# Tuning a minibinder against a Hyphomonadaceae antirestriction protein

The target is an antirestriction protein from Hyphomonadaceae.

Target sequence: MSTDIITARLIPLSEREGFLPKHAGGTFIRYEMLTYALMDNACESYGGGLWRFYELSNGGFFMAPDIEETLDLVWPDNFFEGSMSAEAAGIGISLMAQSQMAFIADSQRFSESFHKLRDYALDHTEAGVIFRFID

Starting minibinder: DVDEEIREFFREALQNPDFRRLLRKIARSSFQSILRIARERGGDDGIIEEIEAFLQMIAQGTPTPDQFVEFYRRRFALESVV

A model of the two together, with the target as the first chain:
Amino acid sequence: MSTDIITARLIPLSEREGFLPKHAGGTFIRYEMLTYALMDNACESYGGGLWRFYELSNGGFFMAPDIEETLDLVWPDNFFEGSMSAEAAGIGISLMAQSQMAFIADSQRFSESFHKLRDYALDHTEAGVIFRFID
Amino acid sequence: DVDEEIREFFREALQNPDFRRLLRKIARSSFQSILRIARERGGDDGIIEEIEAFLQMIAQGTPTPDQFVEFYRRRFALESVV
């Protein structure tokens, strides 16, 4: 048994309102809208909808569209075109968002959350496509 | 304090046409999802009417910053009662 297994917990309805302020601090609304903008840019078919919130056992976090279909993502700057689950897309988008927020807002907070999410993504079943997407 | 931070963000964001389209898409789709859940669970007629009113407001045009603050405040409250 690996001692470095990181688990993800789906945030229940009662905890959703406080989730982003908890993890993104005072910049939470800007973080949320950045994730939507990044997803809209990456996925032509993205029509909005609700997102699932996930808290990681190591203190990291991500959010992903509440969509059951696989998504086709394109990110020309990384030379990426490929398909992945909504969960995998959400992890990739969240990594991008946390990286950008570390540059423009709260460097310590978002650098810490980025690395924690990255550690989770490394053992994800779709790690290969996630890391090609965010390359 | 929180309301003013949300209001200021939307005031800035609504100056960009691409963000205006995105924000309308997100708001509409979020309330459509909540409405679907409320109907599936036999939700209160008052809750359904409130959700439908937000959808009608979004359909008529781009919400103002104050309307987006109201949207942000209400979406999680509506989620919790459906």
């Amino acid at each position: 048994m690996s001692t470095d297994i990181i688990t993800a917990r789906l945030i229940p309805l009662s905890e959703r309102e406080g989730f982003l302020p908890k993890h993104a601090g005072g910049t939470f609304i800007r973080y949320e809208m950045l994730t939507y903008a990044l997803m809209d840019n990456a996925c032509e078919s993205y029509g909005g909808g609700l997102w699932r919130f996930y808290e990681l056992s190591n203190g990291g976090f991500f959010m992903a569209p509440d969509i059951e279909e696989t998504l086709d993502l394109v990110w020309p700057d990384n030379f990426f075109e490929g398909s992945m689950s909504a969960e995998a897309a959400g992890i990739g988008i969240s990594l991008m968002a946390q990286s950008q927020m570390a540059f423009i807002a709260d460097s310590q907070r978002f650098s810490e959350s980025f690395h924690k999410l990255r550690d989770y993504a490394l053992d994800h079943t779709e790690a290969g496509v996630i890391f090609r997407f965010i390359d | 304090d929180v309301d003013e931070e949300i209001r200021e963000f939307f005031r800035e964001a609504l100056q960009n046409p691409d963000f205006r389209r995105l924000l309308r898409k997100i708001a509409r789709s979020s309330f459509q999802s909540i409405l679907r859940i409320a109907r599936e669970r036999g939700g209160d007629d008052g809750i359904i009417e409130e959700i439908e009113a937000f959808l009608q407001m979004i359909a008529q045009g781009t919400p103002t910053p104050d309307q987006f603050v109201e949207f942000y405040r209400r979406r999680f409250a509506l989620e919790s009662v459906v």

Every structure and binding effect here is a computed prediction, not a measurement.

## Contacts on helices 1, 2 and 4

Round 1 applies V2N+I26M+E79L+S80E, and the result is a better predicted binder. On the binder's helix 2, Met26 keeps isoleucine's contacts with target Tyr36 and Tyr46 and also reaches Gly48. On helix 4, Leu79 trades a salt bridge to target Arg16 for hydrophobic contact with Leu13 and Leu50. Asn2 meets target Phe28 as valine did, and Glu80 only grazes the surface. The added nonpolar contact may explain the gain, though no swap is tested alone. All four carry forward as the parent sequence, the best design so far.

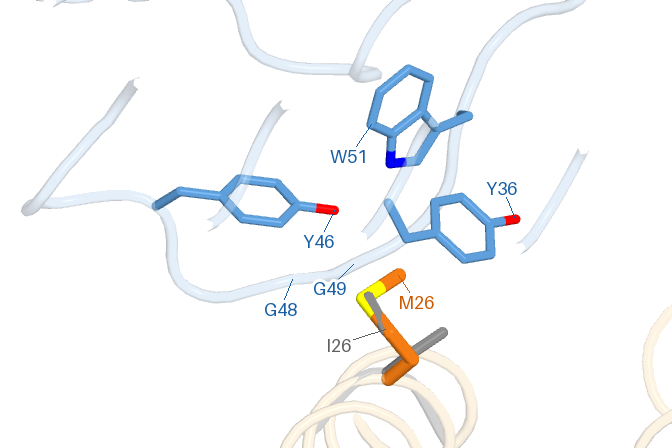
I26M near target Tyr36, Tyr46 and Gly48, with the old side chain gray, the new one orange and target residues blue. Dashes in these pictures mark polar contacts in a single prediction; a bond that most other predictions lack is treated as absent in the text.

Round 2, F9I+L22I, gives a far poorer predicted binder. Phe9 on helix 1 spans target Ile29, Arg30 and Met33, whereas the smaller isoleucine misses Met33. Binder Asn2 also leaves target Phe28. Ile22 retains leucine's partners, so suspicion falls on position 9.

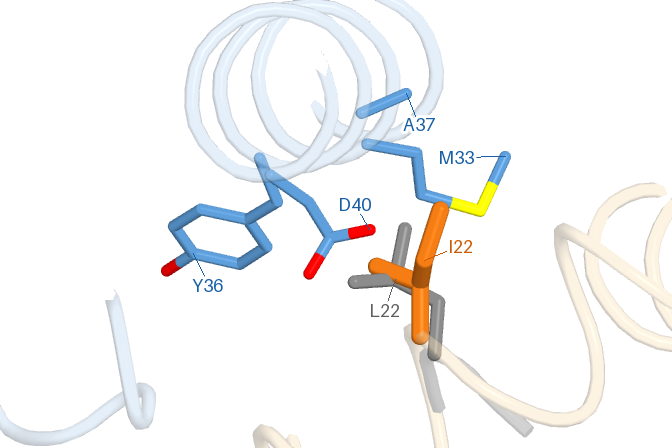
L22I beside target Tyr36, Ala37 and Asp40.

With Y72H in round 3, predicted binding is about the same. Tyr72 on helix 4 rests against target Phe28, Ile29, Glu32 and Met33 and hydrogen-bonds to Glu32, while histidine only brushes this patch. The contacts don't explain why that costs so little. The parent keeps tyrosine.

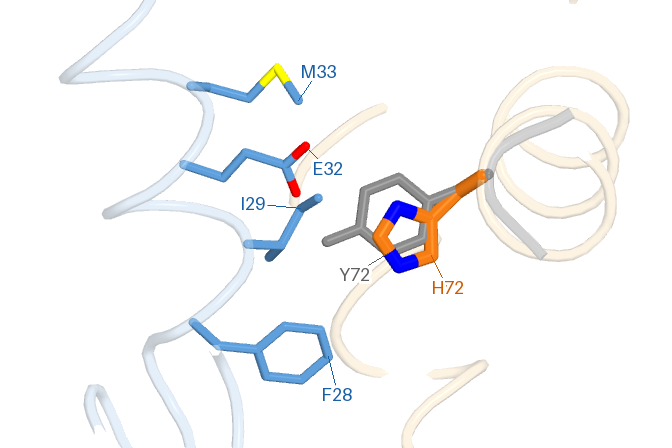
Y72H with target Phe28, Ile29, Glu32 and Met33.

In round 4, N2Q+E5F+F76Y+L79E is much less likely to bind, by the model. Gln2 and Tyr76 keep their predecessors' partners, and Phe5 settles against target Gly26. Glu79 regains the salt bridge to target Arg16 but gives up Leu13 and Leu50, and binder Glu12 loses its bridge to target Arg30. This fits a preference for leucine at 79, although burying Tyr76's added hydroxyl could also be costly.

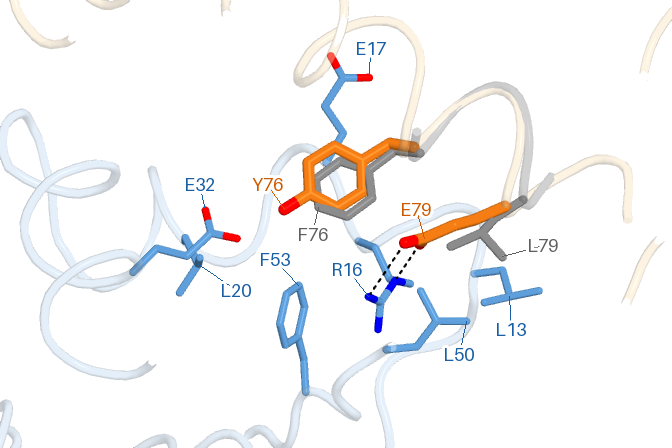
F76Y+L79E among target Leu13, Arg16, Glu17, Leu50 and Phe53.

Round 5 tries E5F+L23P and also yields a far poorer predicted binder. The model cannot place it reliably, so there are no new contacts to read. In the parent, Glu5 skims target Gly26 and Leu23 leans on target Met33. Proline lacks the backbone NH that a helix uses for hydrogen bonding, so disruption of helix 2 is a reasonable guess, without clearing Phe5.

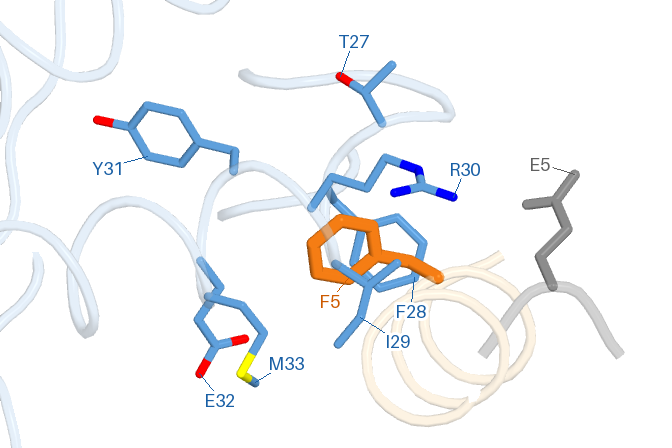
E5F, laid onto the parent's pose, near target Phe28, Ile29 and Arg30.

## The target's glycine loop and the helix 1 face

Round 6 makes the single swap S29G, which is more likely to bind, by the model. Ser29 on helix 2 had touched target Gly48 and hydrogen-bonded to the backbone of Gly49. Glycine makes only light contact there, but binder Ser30 takes over the hydrogen bond and Lys25 gains contact with target Gly48. Removing the side chain probably lets the helix nestle against this loop, whose glycines leave its backbone exposed. Gly29 joins the parent.

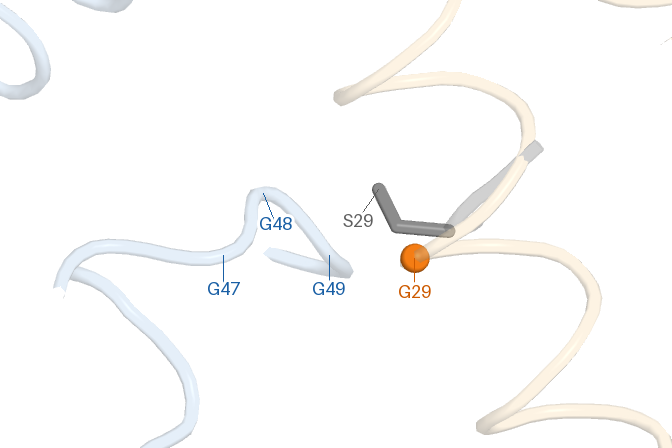
S29G facing target Gly47, Gly48 and Gly49.

Predicted binding falls steeply in round 7, with E5R+I34E. No dependable binding arrangement emerges. In the parent, Glu5 lightly touches target Gly26, Phe28 and Ile29, and Ile34 just reaches target Leu50. Reversing one charge and adding another beside a leucine could each hurt, but such faint contacts don't account for the size of the drop.

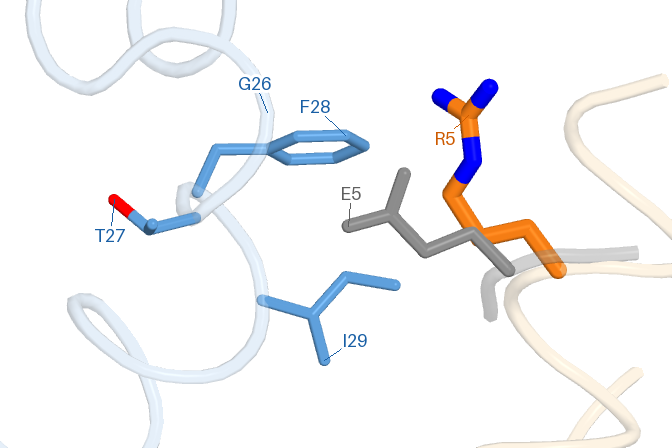
E5R near target Gly26, Phe28 and Ile29.

S30T, in round 8, is neither a better nor a poorer predicted binder. Threonine also carries a hydroxyl, and it preserves the hydrogen bond to target Gly49 and the contact with Leu50. Its extra methyl brings no evident benefit, so Ser30 stays.

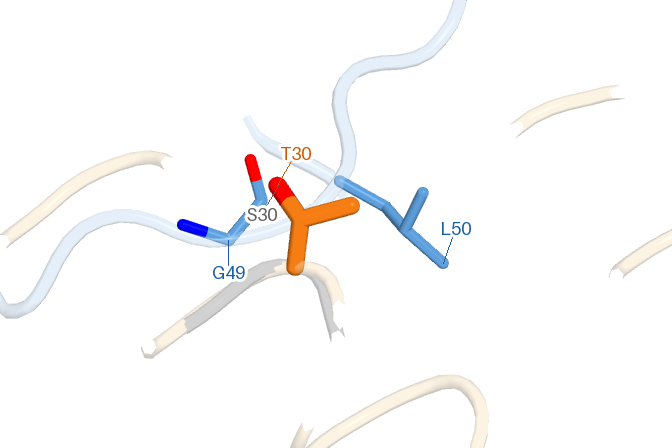
S30T beside target Gly49 and Leu50.

Round 9 tests F9L, and the model finds it far less likely to bind. Like isoleucine earlier, leucine reaches target Ile29 and Arg30 but not Met33. Its neighbors change too: binder Phe10 loses target Met33, Asn2 and Ile6 lose Phe28, and Ile6 moves to Ile29. This time position 9 alone is responsible. Hydrophobicity is evidently not enough, and the broad ring seems to seat helix 1.

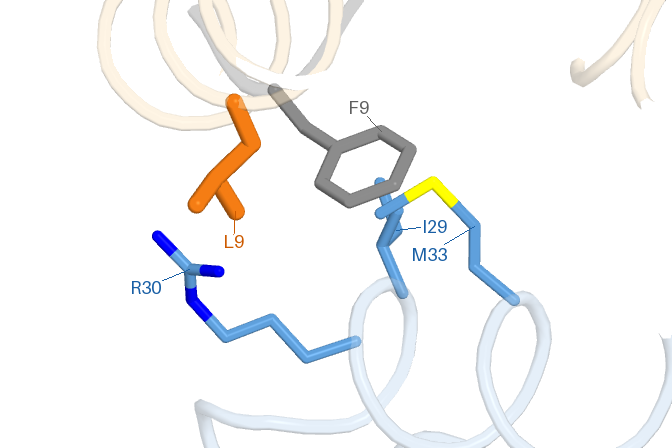
F9L against target Ile29, Arg30 and Met33.

## Helix 3 and the contacting helices

Round 10 introduces A53S+F54Y, producing a better predicted binder. Both positions lie on helix 3, and neither makes lasting contact with the target before or after. Each swap adds a hydroxyl, which might affect the binder's own fold or surface, but the contacts offer no explanation. Both enter the parent.

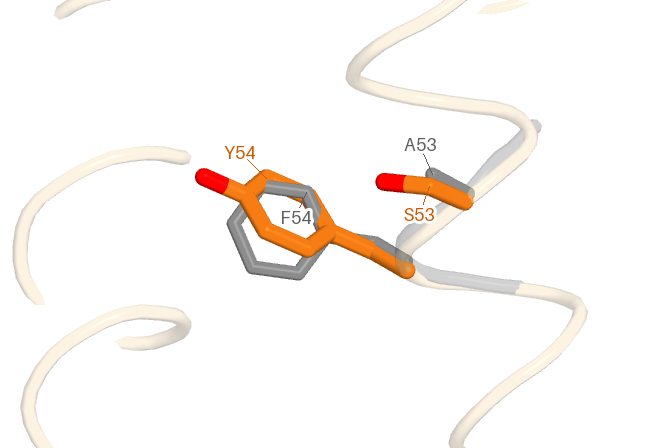
A53S+F54Y, with no target residue close enough to be drawn.

Round 11 combines I6N+M26R+S30A+Y72F, and the design is much less likely to bind, by the model. Its position on the target is unresolved. The swaps put a polar group where Ile6 met target Phe28 and a charge where Met26 met Tyr36 and Tyr46. They also remove the binder hydroxyls at 30 and 72, which had bonded to target Gly49 and Glu32. Any of these could contribute.

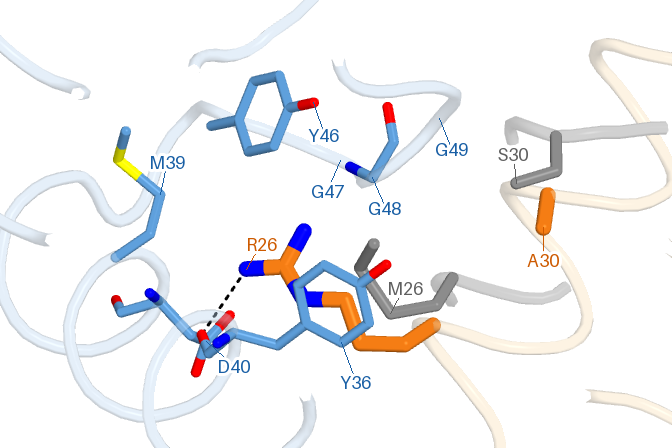
M26R+S30A near target Tyr36, Tyr46 and the Gly47–Gly49 loop.

For L22F+S30T in round 12, predicted binding holds about level. Phe22 covers target Tyr36, Ala37 and Asp40 as leucine did, while Thr30 now only skims the loop. Binder Glu5 gains a salt bridge to target Arg30 and Ile34 gains Leu50, but Phe10 and Leu23 lose Met33 and Lys25 loses Gly48. The gains and losses may simply cancel, and the parent stands.

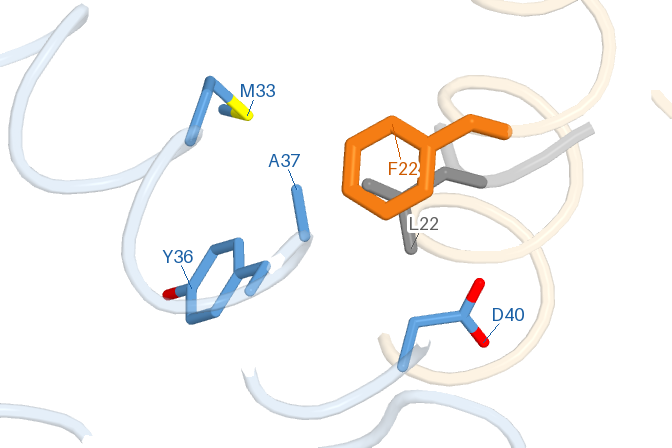
L22F with target Met33, Tyr36, Ala37 and Asp40.

A far poorer predicted binder comes from round 13, E5D+F9R+E12D+E80Y. Arg9 hydrogen-bonds to the backbone of target Gly26 and still touches Ile29, but abandons Arg30 and Met33. Neither shortened acid holds a contact, so the salt bridge from position 12 to target Arg30 is gone. Binder Tyr72 also loses target Ile29 and Met33, while Tyr80 gains Ser14. Losing the Phe9 ring is a likely cause, given round 9, though the swaps can't be separated.

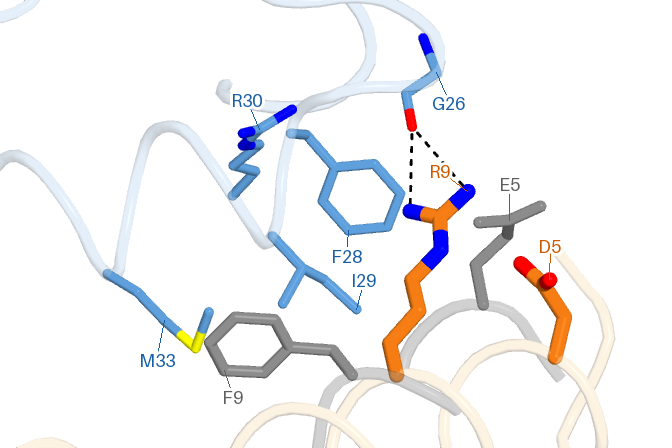
F9R+E5D near target Gly26, Ile29, Arg30 and Met33.

Round 14, I6L+L23G+K25R+L79V, is far less likely to bind, by the model, which finds no trustworthy placement. The swaps look mostly conservative, but each alters an interface residue. Lys25 had formed a salt bridge with target Asp40 and a hydrogen bond to the Tyr46 backbone, a fit that arginine may not reproduce. Gly23 removes the side chain that met target Met33 and may loosen helix 2. Leu6 reshapes the residue facing target Phe28, and Val79 may be too short for Leu13 and Leu50.

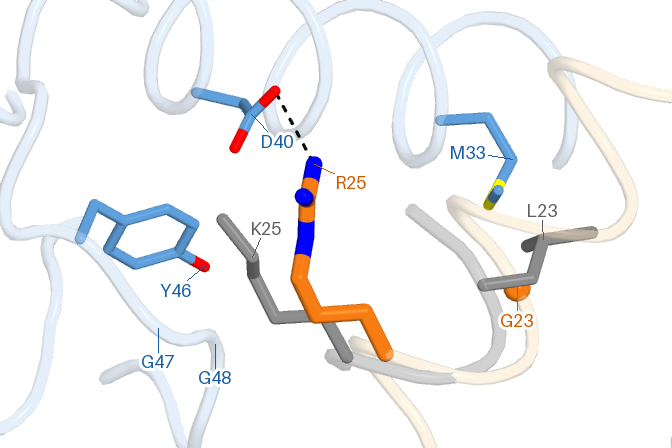
K25R+L23G near target Met33, Asp40 and Tyr46.

## Helix 2 and the salt bridges of helix 4

M26N+R73I makes round 15 a poorer predicted binder. Asn26 still touches target Tyr36, but exchanges methionine's nonpolar contact with Tyr46 for a hydrogen bond and no longer reaches Gly48. Ile73 cannot replace arginine's salt bridge to target Glu17. Either loss could outweigh the new bond, and the pair doesn't tell us which.

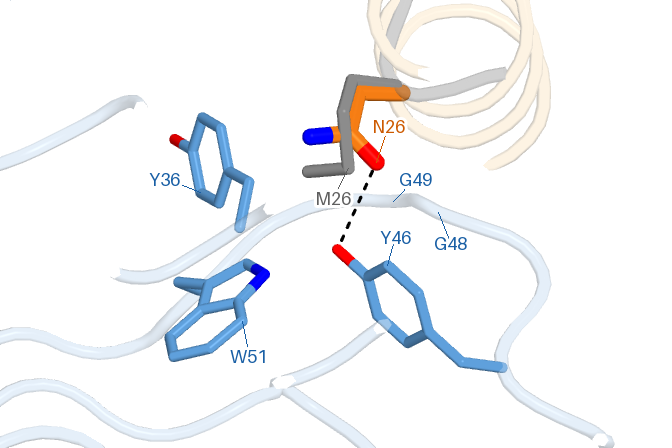
M26N beside target Tyr36, Tyr46 and Gly48.

Round 16 pairs L22F+R75T, with essentially no change in predicted binding. Phe22 again keeps leucine's partners, and the same contacts with target Met33 and Gly48 disappear as in round 12, while binder Ile34 gains Leu50. Thr75 forfeits arginine's salt bridge to target Glu32, which therefore looks dispensable, at least alongside Phe22. Neither swap is kept.

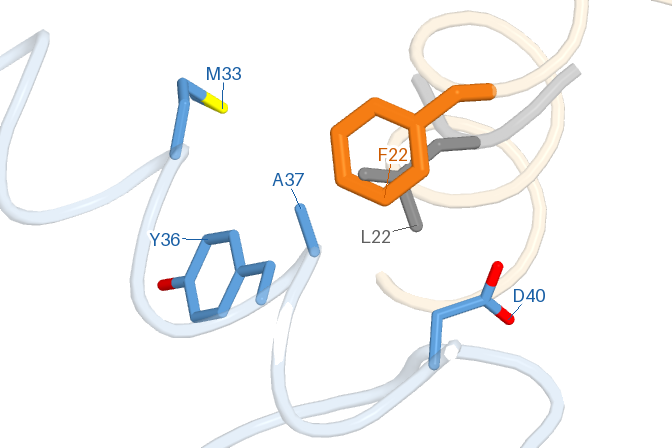
L22F against target Tyr36, Ala37 and Asp40.

Round 17 brings G29H, a much poorer predicted binder. Where glycine made only light contact, histidine presses against target Gly47 and Gly48 and hydrogen-bonds to the Gly47 backbone. Meanwhile binder Phe10 loses target Met33, Lys25 loses Gly48 and Ser30 loses Leu50. The ring probably props the helix away from the loop, consistent with glycine also beating serine here.

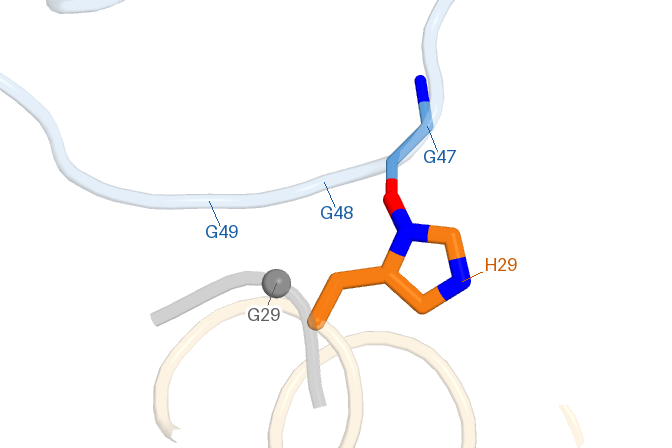
G29H facing target Gly47, Gly48 and Gly49.

In round 18, S30T on the current parent is about as likely to bind, by the model. Thr30 keeps contact with target Leu50, though this time the hydrogen bond to Gly49 is absent. That bond seems not to be essential on its own. Serine remains.

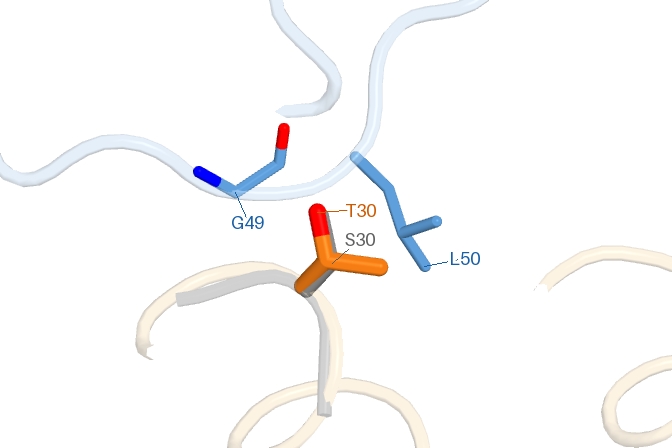
S30T next to target Gly49 and Leu50.

## What this target wants

The best design is the parent from round 10, carrying V2N+I26M+S29G+A53S+F54Y+E79L+S80E. It is a far better predicted binder than the start, with a confidently modelled interface.

Final minibinder: DNDEEIREFFREALQNPDFRRLLRKMARGSFQSILRIARERGGDDGIIEEIESYLQMIAQGTPTPDQFVEFYRRRFALLEVV

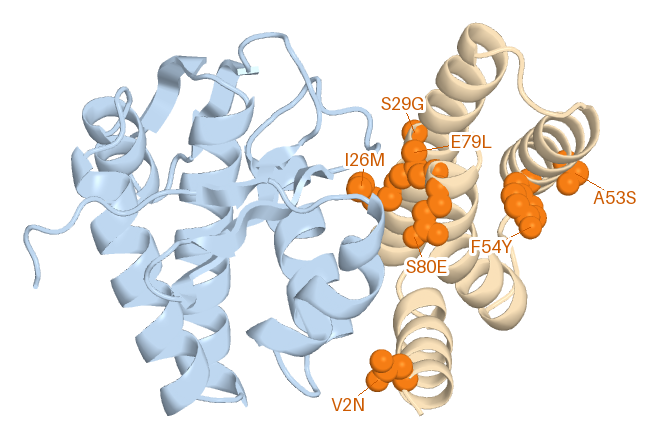
The whole final complex, with the target pale blue, the binder pale orange and side chains that differ from the start as orange spheres.

The clearest preferences in the predictions are for phenylalanine at binder position 9, spanning target Ile29, Arg30 and Met33, and glycine at 29, opposite the Gly47–Gly49 loop.

On evidence from combined swaps, they also favor a long nonpolar side chain such as Met26 against target Tyr36 and Tyr46, and Leu79 against Leu13 and Leu50. Binder Ile6, Leu23 and Phe76 supply further hydrophobic contact. The salt bridges from binder Glu12, Lys25 and Arg73 to target Arg30, Asp40 and Glu17 are worth keeping, though none is tested alone. Ser53 and Tyr54 help as a pair, for reasons the contacts don't reveal.

There is latitude for leucine or phenylalanine at 22, serine or threonine at 30, tyrosine or histidine at 72, and apparently for losing the Arg75 salt bridge.

The predictions argue against aliphatic or charged replacements for Phe9, bulk at 29, polar residues at 26 and helix breakers at 23. They also discourage giving up a close nonpolar fit for a new hydrogen bond or salt bridge: the variants that do so at 9, 26 and 79 are all poorer predicted binders.